A binder for this XRE family transcriptional regulator from Bacteroides faced a chemically mixed site. Exposed isoleucines and tyrosines lay among serines, asparagines and charged side chains, spread over helices and loops. Covering the greasy parts meant also taking water away from polar groups, which usually need a new partner in return.

The target: MMDRKELSFMIKNMRENSGVSKYRASKDSGLTEIQIGYMDDATHSYSIGNMFRYLNAIGGYLQIRSSIYKNSFILKSREDFVIAFKEMRATNQLSQKKAALKIGVNSAIITGIESRNIDTSVDKFIQCVYGLEYEIIVKKAN

The starting minibinder, two helices joined by an acidic loop: DPEIRELLRDLAREMRKFARYRRQFAEKKSSSPEDEDDEFDPEDSGEYANIKGLMAELRRRLRQ

Co-folded model of the target and the binder:
Amino acid sequence: MMDRKELSFMIKNMRENSGVSKYRASKDSGLTEIQIGYMDDATHSYSIGNMFRYLNAIGGYLQIRSSIYKNSFILKSREDFVIAFKEMRATNQLSQKKAALKIGVNSAIITGIESRNIDTSVDKFIQCVYGLEYEIIVKKAN
Amino acid sequence: DPEIRELLRDLAREMRKFARYRRQFAEKKSSSPEDEDDEFDPEDSGEYANIKGLMAELRRRLRQ
């Protein structure tokens, strides 16, 4: 399973390989350069809302795919994750409570994601995706 | 200082979002017997994660 440091490293590498400075990423995302640096270091967690602002500013996005399920998802926003998560749970044929048990998280996270009441931490986002038998791919838009 | 002012604005916004999440969790827990055992964990929240990062950054700047 991927962790926060691996995901953050992939995003940072995409920014650097694309020739995008922290200053440009800051201007295009509305995040400060300090927040960009904080996310690059990944010492602490951050929200997926801020992650998507950063990704969008560098022309990136996430693909969610599975080795066992045929559906996949393109995530460019937190809203895309809400929609995809409902489908990932439906594909697993799990209730919200059973999905929480399978993933190993508080059921309030599941209900919070699907009701749009929580901007999920990146750590819990990763755990939710992999716990439902999907994986995260960081991709560059053309 | 413009950077400290921006950090404080971001912090206030995240704190409002986190307070909203905390209220909604408490209301759901008190109104639903199946959720009675649910434990509030701030580490589940991206807003809380953002607050911690902003606070750490604010502390660093105030030391200078």

All structures and binding changes here were computed, and none was measured. Each variant was compared with the reference, the best design up to that point. Mutated residues always belong to the binder, and the partners they touch belong to the target.

The first variant combined E34→D, D38→A and N50→D. E34 had hydrogen-bonded through its backbone to the target's K97, D38 to S107, and N50 to the side chain and backbone of S47. The predicted verdict was reduced binding. D50 bonded to the target's Y38, S47 and N50, but the K97 and S107 bonds were gone, and the new ones apparently did not compensate.

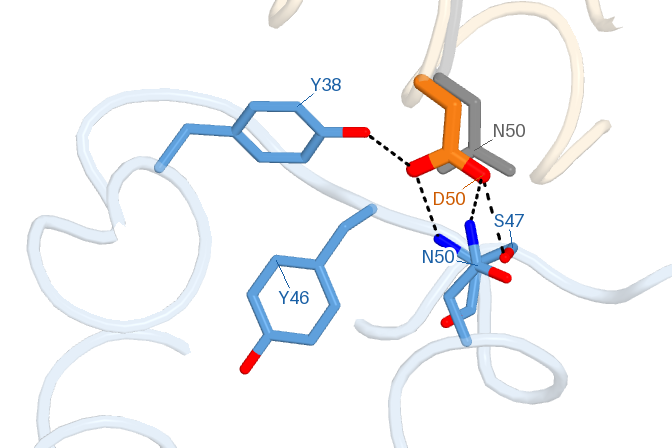
N50→D beside the target's Y38, Y46, S47 and N50, with the old side chain gray, the new one orange and target residues blue. Each close-up shows one of several predicted models, with close polar atoms joined by dashes; the text counts only contacts that most of the models share.

Next came D10→L, Q24→I and E36→A. D10 had grazed T32 and Q35, Q24 had grazed N117, and E36 had no steady partner. As a result, predicted affinity increased, and this variant became the reference. I24 packed against N117, L10 still only brushed Q35, and the backbones of binder E43 and D44 bonded to the target's S121. Better packing and a better seated loop may both have helped.

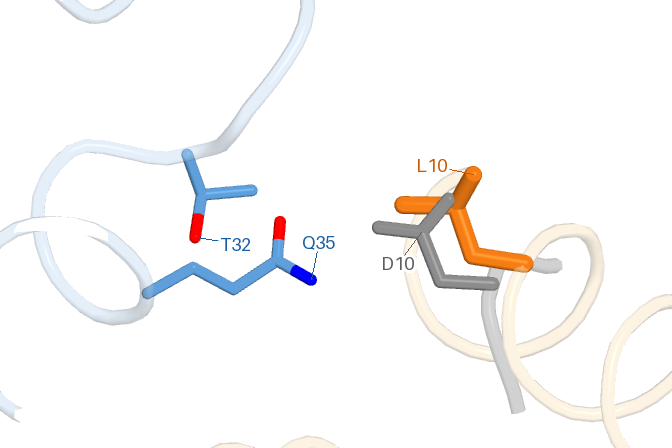
D10→L near the target's T32 and Q35.

D38→E, D41→E and D44→R all altered the loop. D38 had bonded to S107, and D41 and D44 had formed salt bridges with K124, with D44 also resting on I109. Swapping them in left a far weaker predicted binder, with no reliable pose. An arginine facing the target's lysine was a plausible cause, though there were no contacts to confirm it.

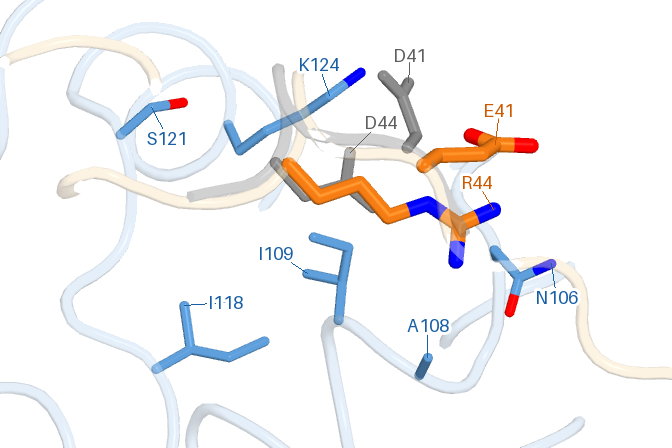
D44→R and D41→E with the target's N106, I109, S121 and K124.

Y21→K, E43→Y and D44→E replaced a tyrosine lying on N117 and I118 and the loop residues bonded to S121. Following these mutations, the modelled complex was much less stable. K21 reached the backbone of N117 but left I118. E44 kept the K124 salt bridge while losing I109, and the S121 bonds vanished, suggesting that charge alone could not seat the loop.

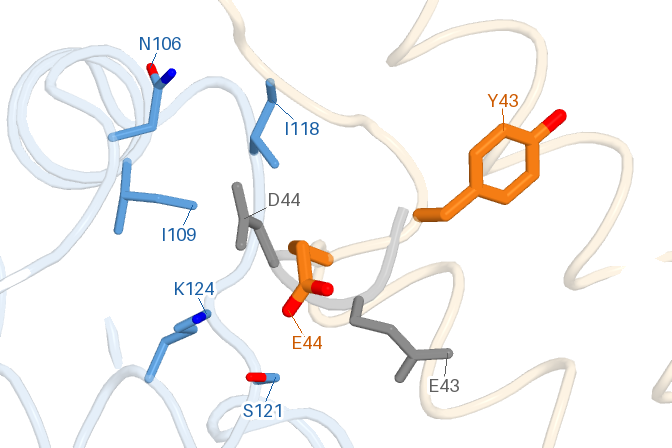
D44→E and E43→Y with the target's I109, I118, S121 and K124.

Another variant carried D35→S, G46→H and E57→L. D35 had no steady contact in this reference, G46 had bonded backbone to backbone with D119, and E57 had packed on I34. Its predicted binding was judged far worse, and no dependable pose emerged. Glycine lets backbones approach closely, so histidine may simply not have fitted.

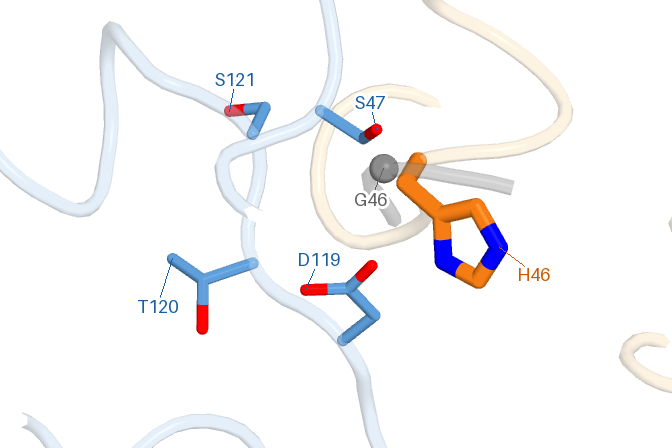
G46→H with the target's S47, D119, T120 and S121.

F25→H, E39→A and E43→D changed a ring packed on A108 and residues whose backbones bonded to N106 and S121. The predicted grip was looser than before. A39 kept its bond, but the more polar H25 only skimmed A108, and both D43 and its neighbor D44 lost their bonds to S121. Either loss could have mattered.

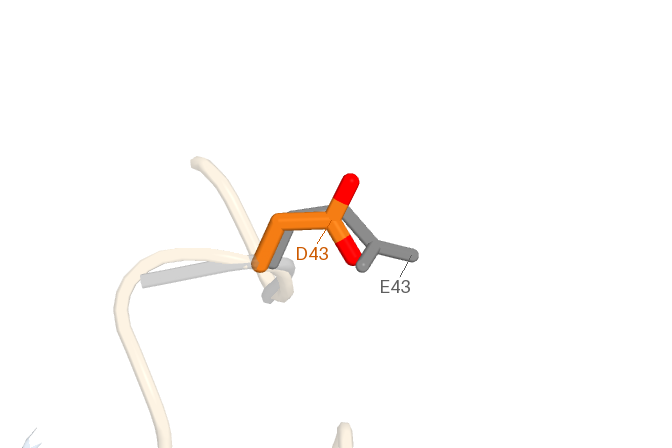
E43→D, with no target residue close enough to be drawn.

K28→I, D35→N and K52→L involved residues that had done little: K28 brushed T111, and the others had no steady partner. The computed verdict was greatly improved binding, making this the new reference. I28 packed on A108 and T111, while N35 bonded to S107, T111 and the backbone of A108. L52 only grazed H44. Binder I24 moved from N117 to R116, which also formed a salt bridge with binder E27. A branched hydrocarbon and an amide, able to donate as well as accept hydrogen bonds, seemed well matched to this partly polar helix.

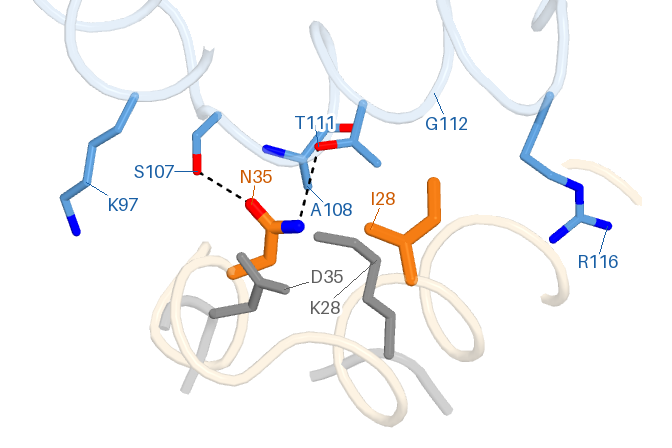
D35→N and K28→I against the target's S107, A108, T111 and R116.

L10→E, E39→K and E43→A changed a leucine now packed on Q35 and the residues bonded to N106 and S121. Predicted affinity held about level, and the reference stayed. E10 made only glancing contact and N35 lost its T111 bond, but K39 and A43 kept their backbone bonds. Main-chain contacts can survive a new side chain, which probably explained the tolerance.

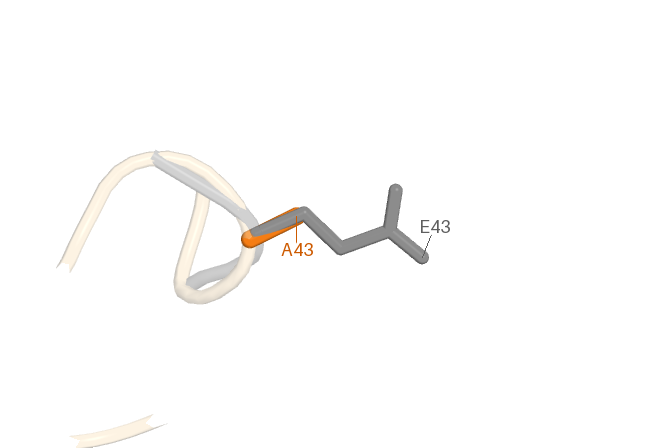
E43→A, with no target residue near enough to show.

I24→Q, S45→T and E57→F altered residues that had packed on R116, skimmed D119 through S121, and packed on I34, respectively. Swapping them in left a much weaker binder in the prediction. T45 and F57 made much the same contacts as before, but Q24 barely reached R116, and the E27 salt bridge and I28's packing on A108 disappeared. The first helix may have lost its seating.

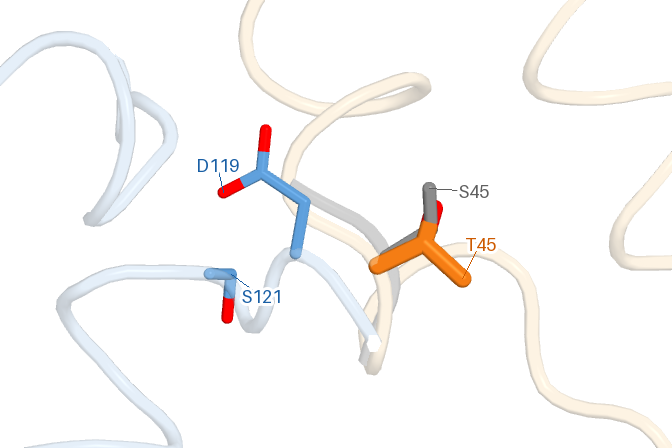
S45→T beside the target's D119 and S121.

Then came E14→S, I28→V and E39→A. E14 had brushed the target's N50, I28 had covered A108 and T111, and E39's backbone had bonded to N106. The resulting complex was predicted to be far less stable. A39 again kept its bond, but S14 and V28 found no steady partner, and N35 lost A108 and T111. Valine, one carbon shorter, may have been too small to support that patch.

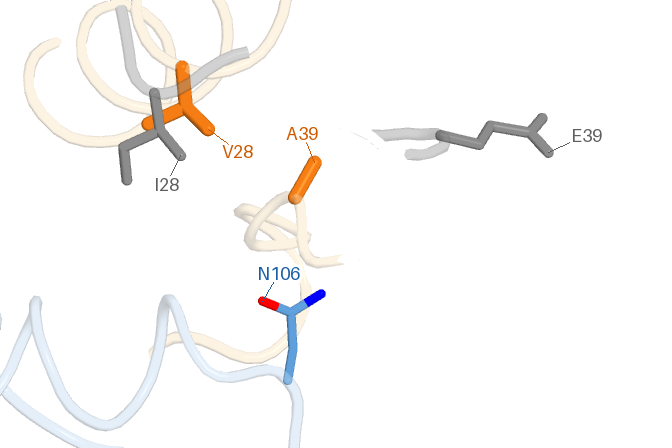
I28→V and E39→A with the target's N106, the old binder laid onto the new pose.

L10→N, E39→Y and G46→S changed the residues touching Q35, N106 and D119. This variant's computed binding was judged far worse, with no trustworthy pose. Positions 10 and 39 had tolerated other substitutions, so suspicion fell again on the loss of glycine, although that mutation was never tested alone.

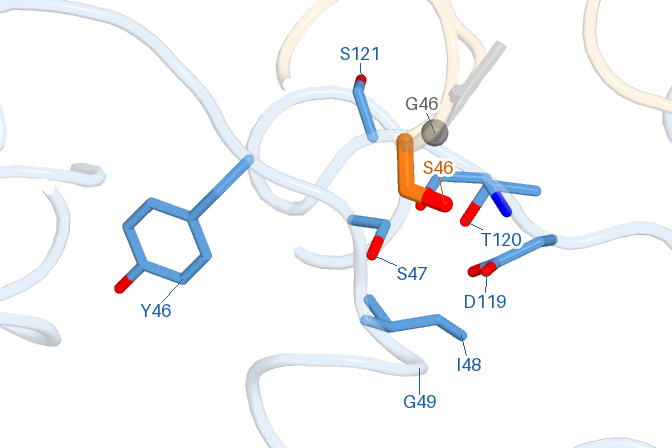
G46→S near the target's S47, D119, T120 and S121, the variant laid onto the earlier design's pose.

E27→R, I28→Q and N35→D changed the salt bridge to R116, the packing on A108 and T111, and the hydrogen bonds around S107. The modelled grip was looser than before. R27 had no steady partner, Q28 only brushed T111 and N117, and D35 merely grazed K97. Charge reversal, added polarity and loss of a hydrogen-bond donor could each have contributed.

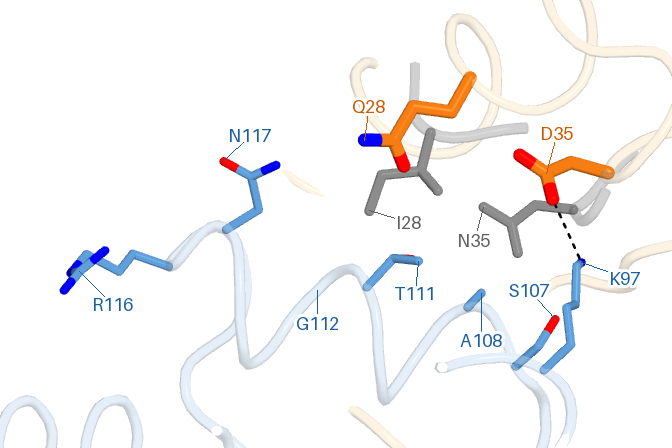
I28→Q and N35→D with the target's K97, S107, A108, T111 and R116.

E27→D, N35→R and E57→R revisited the R116 bridge and the S107 network, along with the packing on I34. The verdict was reduced predicted binding. R35 bonded to Q96, S107 and T111 but not to the backbone of A108, and R57 traded I34 for a salt bridge with the target's D41. D27 lost R116, suggesting that the bridge needed glutamate's reach as well as its charge.

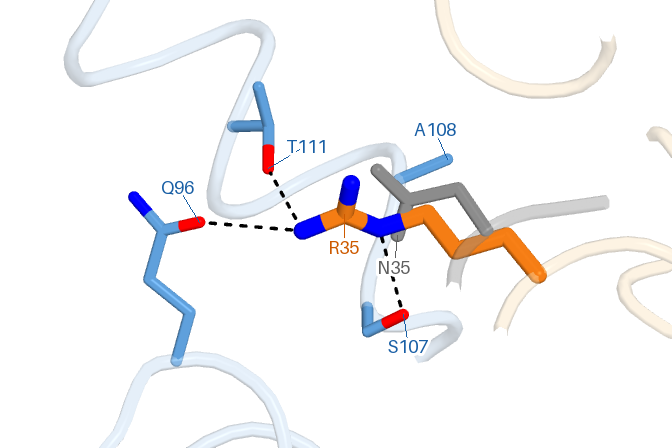
N35→R with the target's Q96, S107, A108 and T111.

E27→G, A49→S and G53→L replaced the R116 partner, an alanine nestled against the target's S45 and Y46, and a glycine skimming Y38 and H44. As a result, computed affinity decreased sharply. S49 kept its contacts and L53 packed on Y38 and H44, but the pose shifted and positions 24 and 27 both lost R116. Leucine may have wedged the binder aside, while glycine may have weakened the first helix.

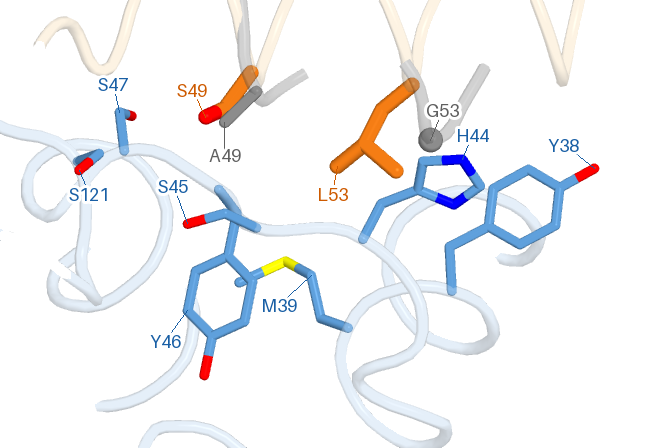
A49→S and G53→L against the target's Y38, H44, S45 and Y46.

I28→V, D44→E and E47→T changed the packing on A108 and T111, the aspartate engaging I109, S121 and K124, and a glutamate close to the like-charged D119. Swapping them in left a far weaker predicted binder. T47 removed that charge pairing, but V28 only grazed R116 and E44 retained just its salt bridge. Both echoed earlier variants, suggesting that exact side-chain length mattered.

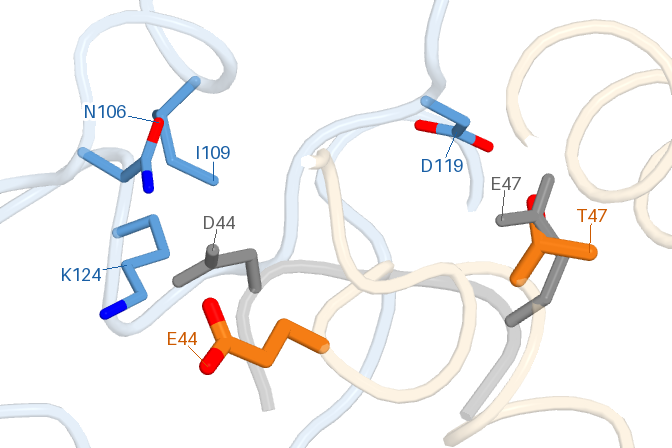
D44→E and E47→T with the target's N106, I109, D119 and K124.

In the variant with E6→Y, A49→V and N50→H, the old residues had packed on T32, packed on the target's S45 and Y46, and bonded to S47. The modelled complex was much less stable. Y6 made only light contact, V49 additionally touched S121, and H50 exchanged S47 for the target's Q35 and N50. Binder N35 also lost contacts, so extra bulk on the second helix may have disturbed the wider fit.

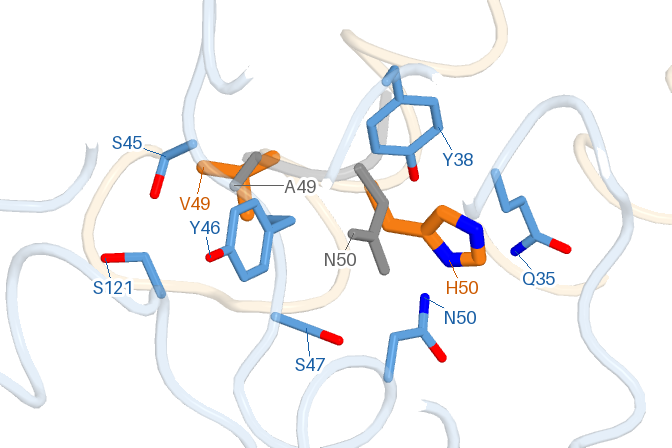
A49→V and N50→H with the target's Q35, S45, Y46, S47, N50 and S121.

E6→V, E34→Y and D44→Q changed the T32 contact, a residue brushing K97 and S107, and the aspartate paired with K124. Predicted binding was judged worse. V6 and Y34 touched the target only lightly. Q44 preserved the packing and the S121 bond but could not form a salt bridge, which suggested that the charge also counted.

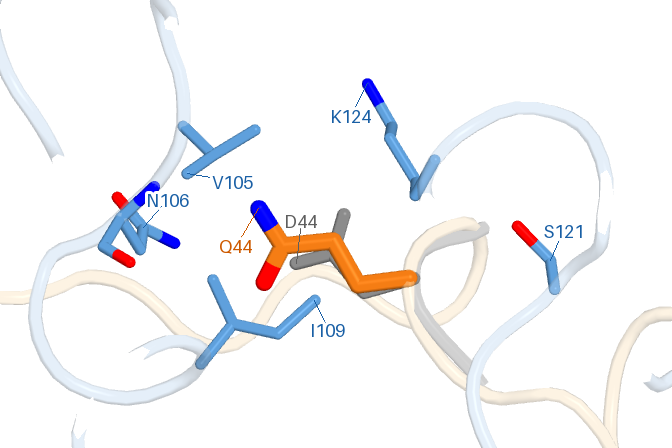
D44→Q with the target's N106, I109, S121 and K124.

R13→V, D38→A and E47→P replaced an arginine with no steady partner, an aspartate that packed on N106 and bonded to S107 and A108, and the glutamate beside D119. The predicted grip was tighter than before, and this variant became the reference. V13 stayed clear of the target, A38 gave up its hydrogen bonds, and P47 packed on D119. Proline removed a likely repulsion and suits the start of a helix. D38→A had also appeared in the weaker first variant, so its own effect remained unclear.

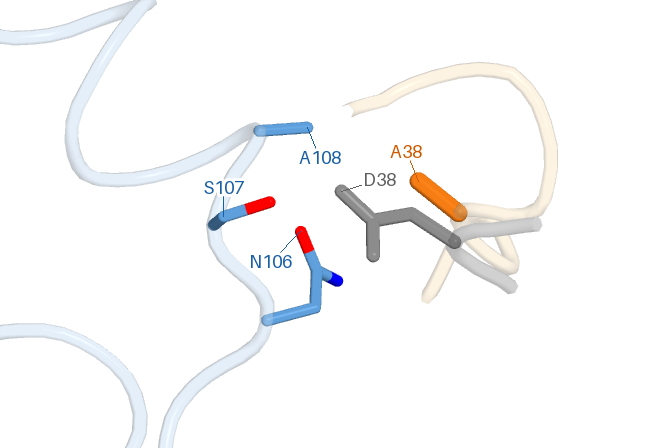
D38→A beside the target's N106, S107 and A108.

That design was the best overall and was predicted to bind far better than the start, with a confidently modelled interface. It carried D10→L, Q24→I, E36→A, K28→I, D35→N, K52→L, R13→V, D38→A and E47→P.

The final sequence: DPEIRELLRLLAVEMRKFARYRRIFAEIKSSSPENADAEFDPEDSGPYANILGLMAELRRRLRQ

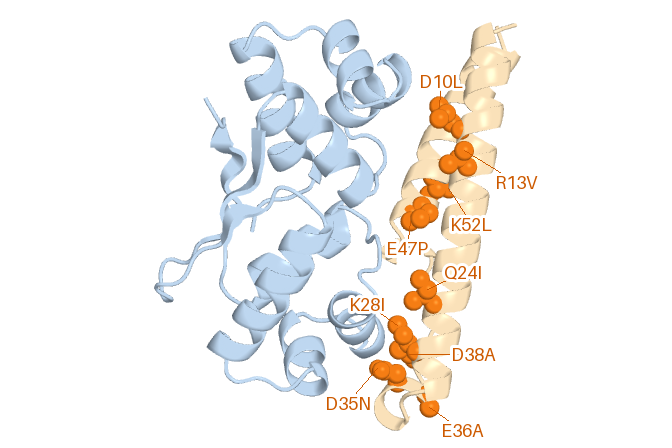
The final complex, with the target pale blue, the binder pale orange and side chains that differ from the start as orange spheres.

Because mutations came in groups, the lessons for single positions remained inferences. On the binder's first helix, the predictions favored hydrophobic Y21, I24, F25 and I28 against the target's I118, R116, A108 and T111, with E27 reaching R116. In the loop, they favored asparagine at 35 for bonding to S107, A108 and T111, and aspartate at 44, whose length and charge suited I109, S121 and K124. Positions 39 and 43 bonded through their backbones and allowed some variety. On the second helix, they favored G46 and an uncharged P47 against D119, small residues at 49 and 53, N50 bonded to S47, and E57 and R61 resting on I34.

The predictions argued against adding a side chain at 46, shortening 27 or 28, lengthening or neutralizing 44, making the first helix's packing residues polar, and crowding the target's Y38 and Y46. New contacts tended to accompany better predicted binding only when these anchors stayed in place.